Mutating a nanobody against a bacterial LSM domain protein

The target was a bacterial LSM domain protein: MKLNQSLEGKNVKITCIDGEVFTGIVSDYIFPDDNEPEGVAAIDIDNCPQKSGESVSFNENEIDDIKIIE

The starting nanobody, numbered sequentially along its chain, was: QVQLQESGGGLVQPGGSLRLSCAASGFNFSIKNMSWVRQAPEKGLEWVSTISFFDNTTYYKDSVKGRFTVSRDNAKNTLYLQMNSLKPEDAAQYYCARLRIRPGSRDERTITLRGQGTQVTVSS

Co-folded model of the target and the binder:
Amino acid sequence: MKLNQSLEGKNVKITCIDGEVFTGIVSDYIFPDDNEPEGVAAIDIDNCPQKSGESVSFNENEIDDIKIIE
Amino acid sequence: QVQLQESGGGLVQPGGSLRLSCAASGFNFSIKNMSWVRQAPEKGLEWVSTISFFDNTTYYKDSVKGRFTVSRDNAKNTLYLQMNSLKPEDAAQYYCARLRIRPGSRDERTITLRGQGTQVTVSS
Repeated sequence: MKLNQSLEGKNVKITCIDGEVFTGIVSDYIFPDDNEPEGVAAIDIDNCPQKSGESVSFNENEIDDIKIIE
Repeated sequence: QVQLQESGGGLVQPGGSLRLSCAASGFNFSIKNMSWVRQAPEKGLEWVSTISFFDNTTYYKDSVKGRFTVSRDNAKNTLYLQMNSLKPEDAAQYYCARLRIRPGSRDERTITLRGQGTQVTVSS
């Protein structure tokens, strides 16, 4: 799933390629050049009930679908 | 270039206080979550605290709740950790860091950026 910086600050629902679902606020967008060793874009989400108190990181190749939620 | 530089460590008596600082440069500090981690000689890296950029919500490891306060000053690109009521078990090298956890991980956080660290020693 292709990611971009405009996701920062958005409340999102992420469905991973393994079928797991996470929700939260995008707290960081990581450019491919800054995401070694994978070299792909990534996002971190905050306020995630599945991992309370954590910033959960998703590489774009691990994401099946992402939706901005209201 | 992206850099984090910690300072403010030192030797303190049990029950004492220290304030750590972390100067950030080379990235947009004001829109990034920041964390403190520490490493004691007999342990791996241990998460201490995180402050969210979005709403400045703070999170703490249970053992430091009520004693440590994380804060940030975006005008100075600086992260702080106020440590009160220090105990011998708090002695460690302290790092400011950007952290993430993988969706399937239980306990392992990955550091994506950190500084050189600053040493906190608590003498009995």

All structures and effects on binding described here were computed predictions, not laboratory measurements.

Variant 1. K32P/R102K was made on the starting nanobody, the first template. Binder K32 in CDR1 had formed a salt bridge with target D28, while R102 in CDR3 had paired with target E62 and hydrogen-bonded to the backbone of target S57. Predicted affinity decreased, and the template was kept. No reliable pose emerged. Proline could not supply the lost charge, and lysine may have been a poor substitute for arginine's branched tip, but the two effects could not be separated.

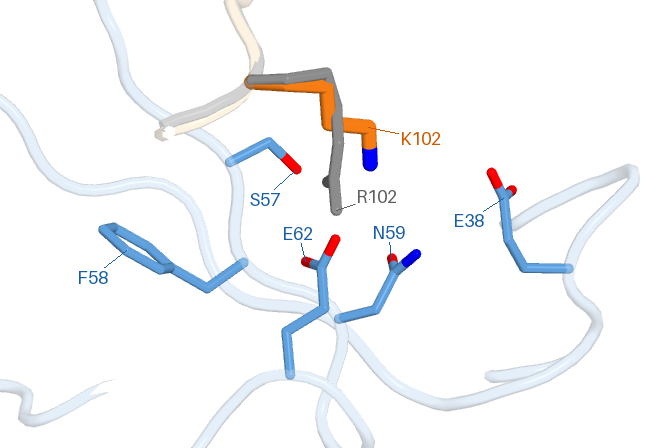
Binder mutation R102K, with the old side chain gray, the new one orange, and target residues including S57 and E62 blue. The close-ups each come from a single predicted structure, whose polar contacts are dashed; the discussion ignores those that don't recur across predictions.

Variant 2. K32I/L99W replaced the binder lysine paired with target D28 and a CDR3 leucine that only grazed target S55. The variant was predicted to bind worse and was dropped. Its position on the target was uncertain, so the missing charge and the bulk of tryptophan both remained possible causes.

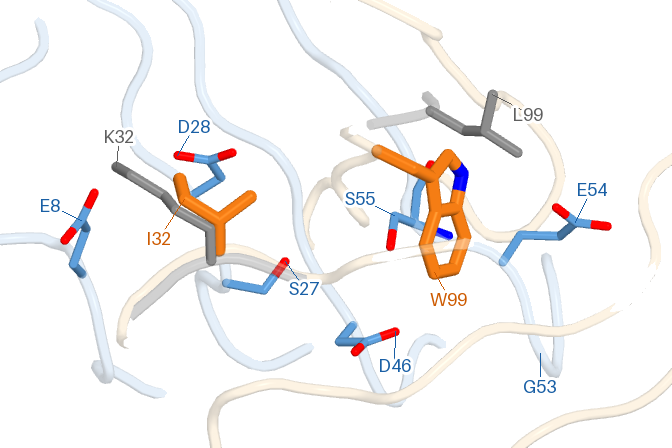
K32I/L99W laid onto the template's pose, near target S27, D28, D46 and S55.

Variant 3. R102S changed only the binder arginine that reached target E62 and the S57 backbone. It was expected to hurt binding, and arginine stayed. Although the complex could not be placed with confidence, this single mutation showed that the position mattered. Serine was probably too short for those contacts, and it had no charge to offer the glutamate.

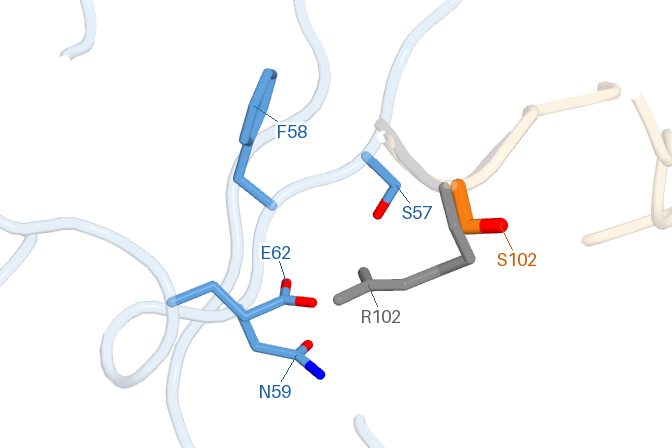
R102S beside target S57, F58, N59 and E62.

Variant 4. P103L/S105Q altered CDR3, where P103 had rested against target F22, V56 and F58, and the S105 backbone had hydrogen-bonded to target K51. The pair was predicted to weaken binding and was set aside. There was no dependable pose to inspect. Since leucine is also hydrophobic, proline's shape or rigidity may have mattered, though glutamine could equally have been responsible.

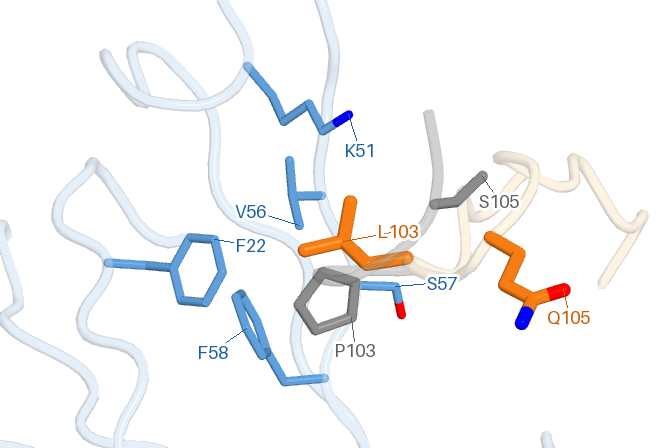
P103L/S105Q with target F22, K51, V56 and F58.

Variant 5. R102L/S105Y replaced the binder arginine that engaged target S57 and E62, and the serine whose backbone met target K51. Predicted affinity fell, leaving the template unchanged. The binding geometry was unresolved. Losing the charge opposite target E62 would fit variant 3, but tyrosine's share was unknown.

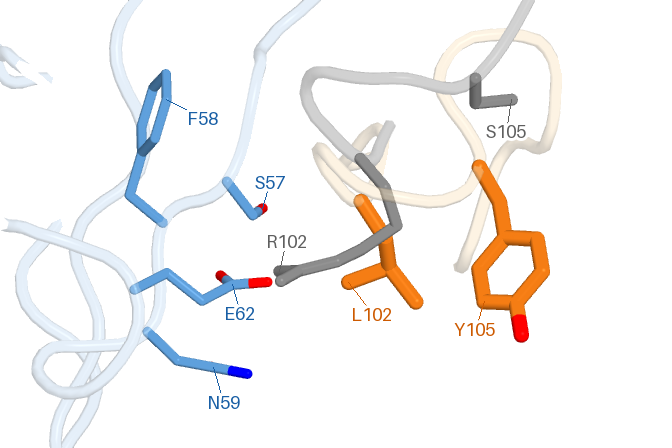
R102L/S105Y with target S57, F58, N59 and E62.

Variant 6. S30N/T112A changed a CDR1 residue and a CDR3 residue, neither in lasting contact with the target. This variant was predicted to bind better and became the template. The new residues made no consistent contact either. Elsewhere, the backbone of binder P103 gained a hydrogen bond to target K51, and binder R100 lost one to target S57. An indirect adjustment of the loops was possible, but the contacts did not clearly explain the gain.

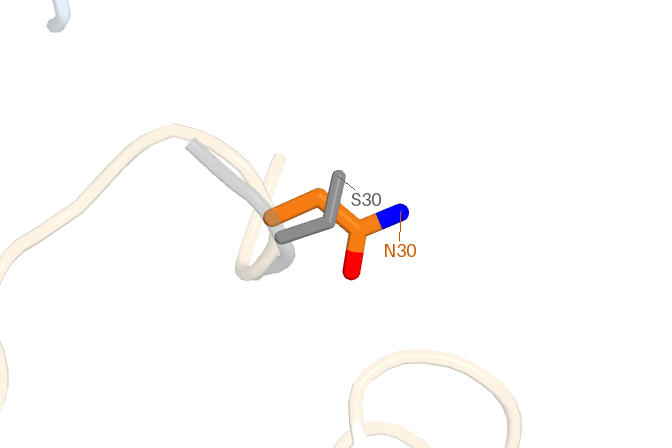
S30N, with the old binder laid onto the new pose and no target residue close enough to draw.

Variant 7. D55R/G104D replaced a CDR2 aspartate with no regular target partner and a CDR3 glycine that brushed target K51. The mutations were expected to hurt binding and were discarded. No trustworthy pose resulted. Glycine permits backbone turns that other residues resist, so CDR3 may have been strained, although the charge reversal in CDR2 could also have contributed.

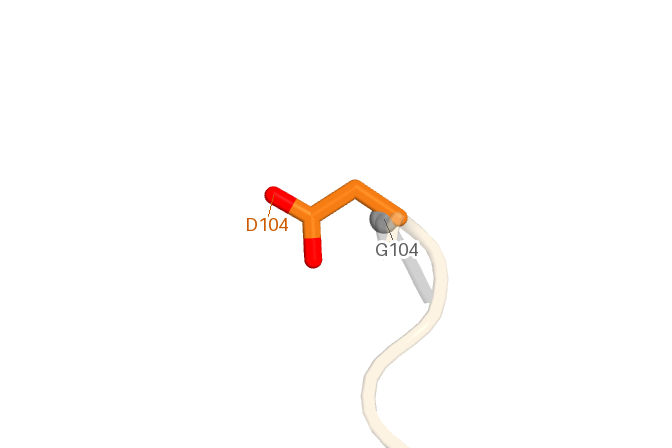
G104D, with no target residue near enough to be shown.

Variant 8. R106E reversed the charge of a CDR3 residue that had no persistent target contact. Predicted affinity increased, and the mutation joined the template. Binder E106 made light contact with target K51. Replacing a positive charge with a negative one near that lysine probably turned repulsion into attraction, which can act even without a settled salt bridge.

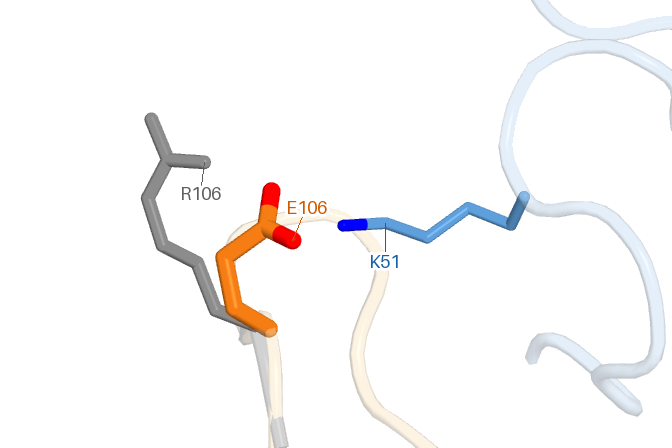
R106E beside target K51.

Variant 9. I101S changed a CDR3 residue that lay against target E54 and V56 and formed backbone-to-backbone hydrogen bonds with target S55 and S57. Predicted affinity decreased sharply, so isoleucine was retained. The variant had no well-defined pose. Serine could in principle make the same backbone bonds, which suggested that isoleucine's hydrophobic bulk and preference for an extended backbone helped hold the loop against the target strand.

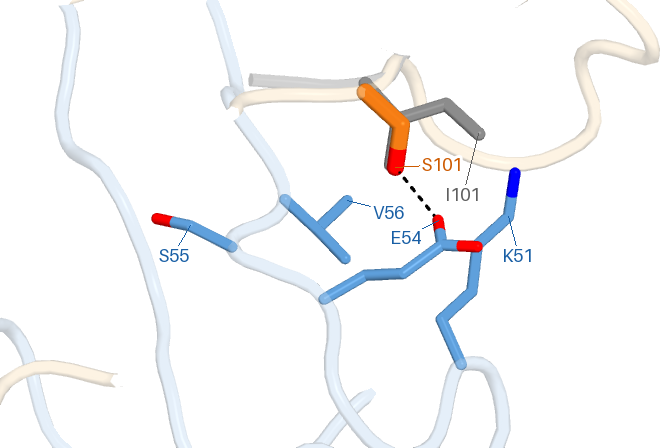
I101S with target K51, E54, S55 and V56.

Variant 10. I101R/R109N replaced the same isoleucine along the target strand, together with binder R109, which had formed a salt bridge with target E54. The variant was predicted to bind far worse and was rejected. Its contacts could not be read reliably. As in variant 9, losing isoleucine may have been enough, and removing the charge at binder position 109 may have added to the cost.

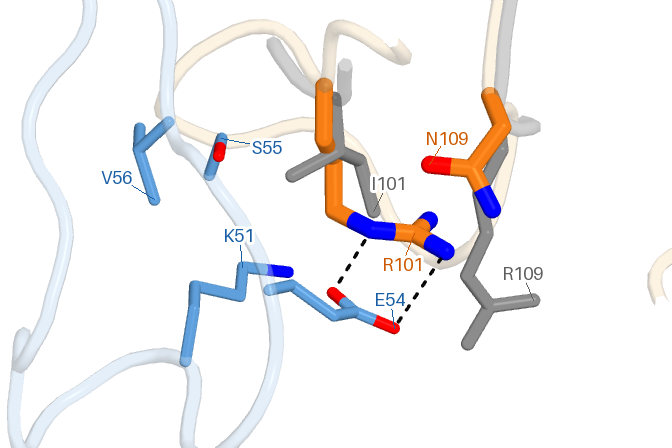
I101R/R109N with target K51, E54, S55 and V56.

Variant 11. K32P/R98N removed two positive charges from the binder. In the current template, K32 engaged target D28 and the S27 backbone, while R98 in CDR3 formed salt bridges with target D28, D44 and D46 and hydrogen bonds with target S27 and S55. The pair was predicted to weaken binding greatly and was not kept. No convincing pose was found. The target's aspartate cluster had probably lost its main partners.

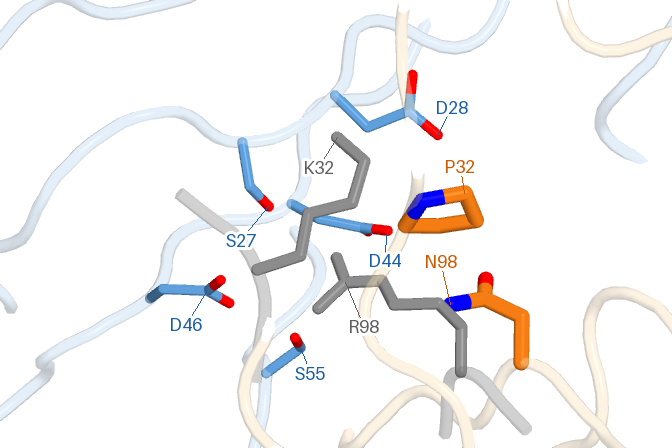
K32P/R98N with target S27, D28, D44, D46 and S55.

Variant 12. N33K/L99T changed a CDR1 asparagine and the CDR3 leucine that skimmed target S55. Binder N33 had rested on target D46, bonded to it through its own backbone, and hydrogen-bonded to the backbone of target G53 and E54. The mutations were expected to hurt binding badly, and the template stood. The pose was uncertain. A long lysine may not have fitted where the compact amide sat, even beside an aspartate, but threonine's effect was not isolated.

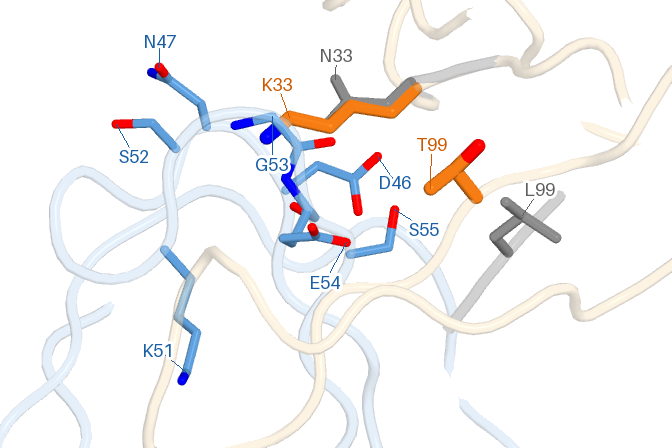
N33K/L99T laid onto the template's pose, near target D46, G53, E54 and S55.

Variant 13. F54I replaced a CDR2 phenylalanine that leaned on target N47. Predicted affinity dropped steeply, and phenylalanine stayed. Binder I54 still touched target N47, but binder N33 lost its hydrogen bond to the backbone of target E54. A flat ring may have covered the asparagine better than a branched side chain, though these modest contact changes did not fully explain so large a loss.

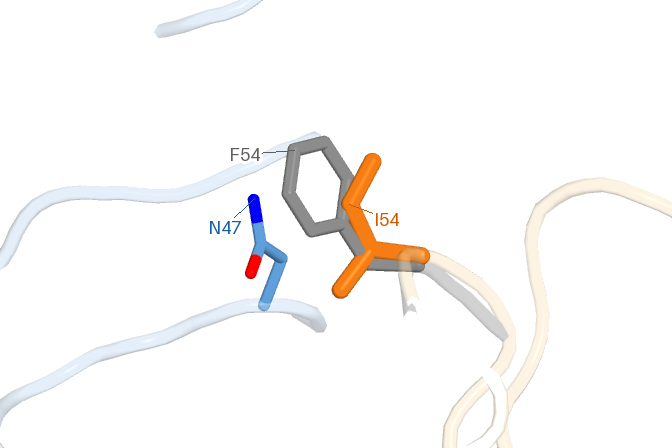
F54I beside target N47.

Variant 14. P103Y replaced the binder proline that sat on target F22, V56 and F58 and bonded through its backbone to target K51. The variant was predicted to bind worse and was not adopted. Tyrosine reached target C16, F22, F58 and E62, hydrogen-bonded to target D18, and paired its backbone with that of target S57. Binder D107 also gained a salt bridge with target K51. However, binder R100 and R102 lost contacts with target S57, and binder N33 lost its bond to target E54. Accommodating the ring apparently rearranged the interface at a cost that the new contacts did not repay.

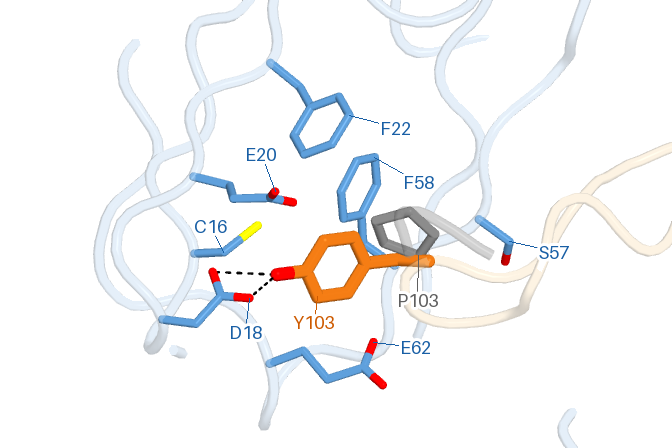
P103Y among target C16, D18, F22, S57, F58 and E62.

Variant 15. R98K/R109Y changed two binder arginines, the first spanning target S27, S55 and the aspartate cluster, the second paired with target E54. A large decrease in predicted affinity followed, so both arginines were kept. Binder K98 retained only the salt bridge with target D44, and binder Y109 had no stable partner. Binder L99 gained a backbone bond to target S55, while binder N33 lost its bonds to target G53 and E54. Charge alone seemed unable to reproduce the network made by arginine's broad guanidinium group, although either mutation could have driven the loss.

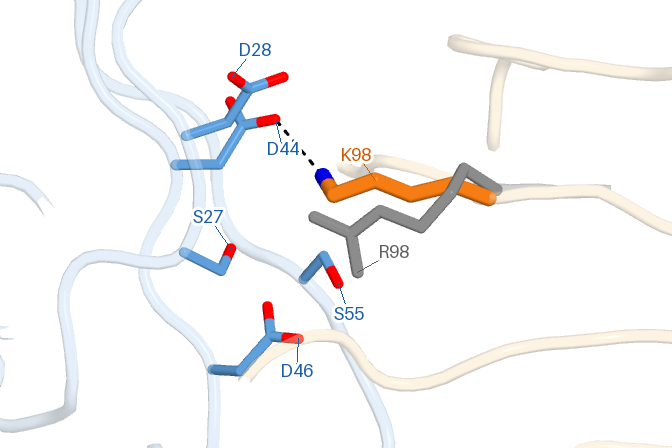
R98K with target S27, D28, D44, D46 and S55.

Variant 16. S52D/T57I altered two binder CDR2 residues that had made no sustained contact with the target. The pair was predicted to strengthen binding and was carried into the template. Binder D52 hydrogen-bonded to target N47, binder I57 remained without a steady partner, and binder N33 lost its bond to target G53. The new polar contact was a plausible source of the gain, but an indirect contribution from isoleucine could not be excluded.

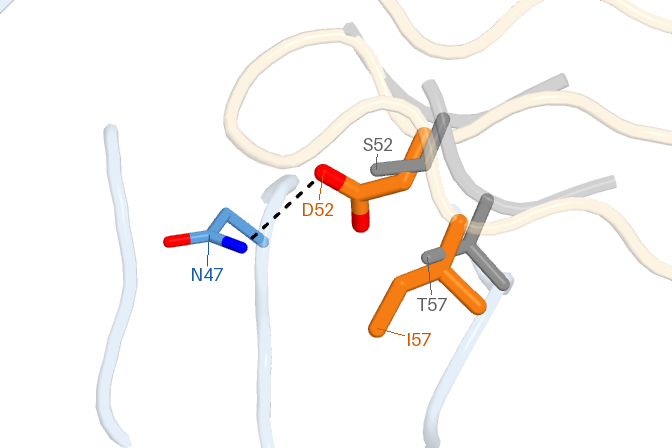
S52D/T57I with target N47.

Variant 17. R98L/R102A replaced the binder arginines facing the target's aspartate cluster and its S57 and E62. The variant was predicted to bind much worse and was abandoned. Binder L98 made no lasting contact, A102 only brushed target K51, V56 and S57, and binder K32 lost its bonds to target S27 and D28. Nonpolar side chains probably left both acidic sites unsatisfied, with the disruption spreading to CDR1.

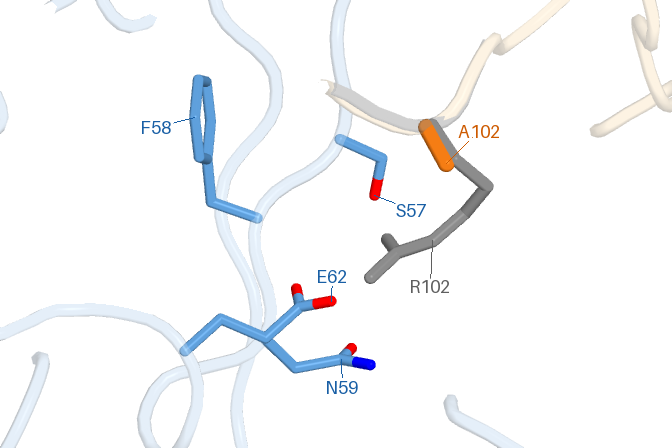
R102A beside target S57, F58, N59 and E62.

Variant 18. F53V/R102Q changed a CDR2 phenylalanine lying across target I25, D46 and N47, and the binder arginine bonded to target S57 and E62. The pair was expected to hurt binding severely, and the template was retained. Binder V53 only grazed target D46 and N47, although binder F54 now reached target I25. Binder Q102 made only glancing contacts, with no salt bridge. Reduced packing and lost charge may both have contributed.

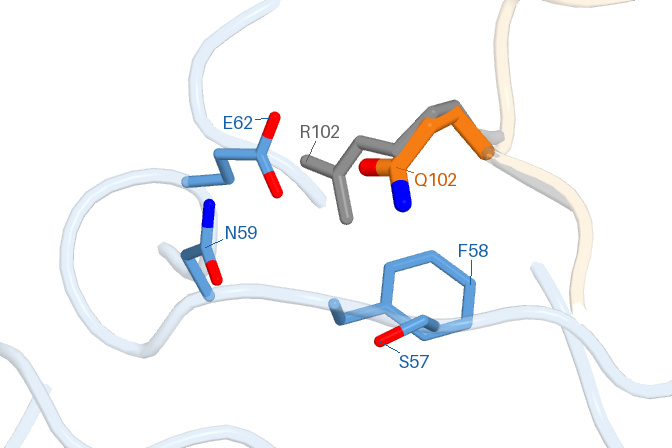
R102Q beside target S57, F58, N59 and E62.

The best design overall was variant 16, which carried S30N/S52D/T57I/R106E/T112A and was predicted to bind far better than the starting nanobody: QVQLQESGGGLVQPGGSLRLSCAASGFNFNIKNMSWVRQAPEKGLEWVSTIDFFDNITYYKDSVKGRFTVSRDNAKNTLYLQMNSLKPEDAAQYYCARLRIRPGSEDERTIALRGQGTQVTVSS

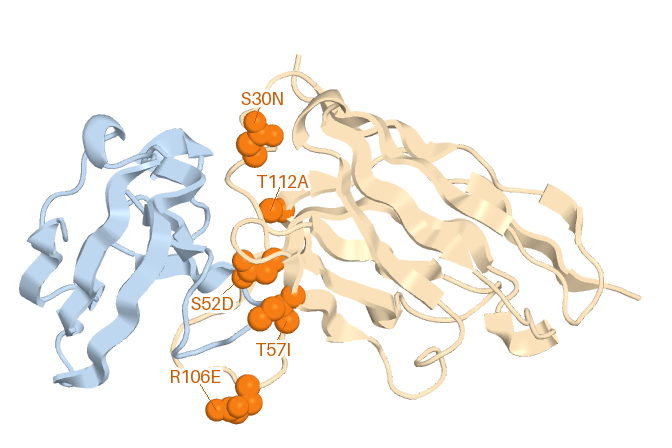
The final complex, with the target pale blue, the binder pale orange, and side chains that differ from the start shown as orange spheres.

In this confidently modelled interface, the predictions favored a CDR3 paired backbone to backbone with the target strand from S55 to S57. Hydrophobic I101 of the binder lay along that strand, and compact P103 covered target F22, V56 and F58. They also favored positive binder residues opposite the target's acids: R98 at D28, D44 and D46, K32 at D28, R100 at D44, R102 at E62, and R109 at E54. Of these charges, only R102 was tested alone. Binder N33 supplied a small polar side chain beside target D46, and aromatic F53 and F54 of the binder covered the surface around target N47.

The predicted gains came from positions that had lacked steady contacts. Binder E106, which formed a salt bridge with target K51 in the final model, was favored on its own, while binder D52 opposite target N47 was favored as part of a pair. The predictions argued against removing the interface arginines or assuming that lysine could replace them, against making binder position 101 polar, against shrinking the CDR2 aromatics, and against enlarging P103. They favored preserving this core and adding complementary charge or hydrogen bonds around its edge.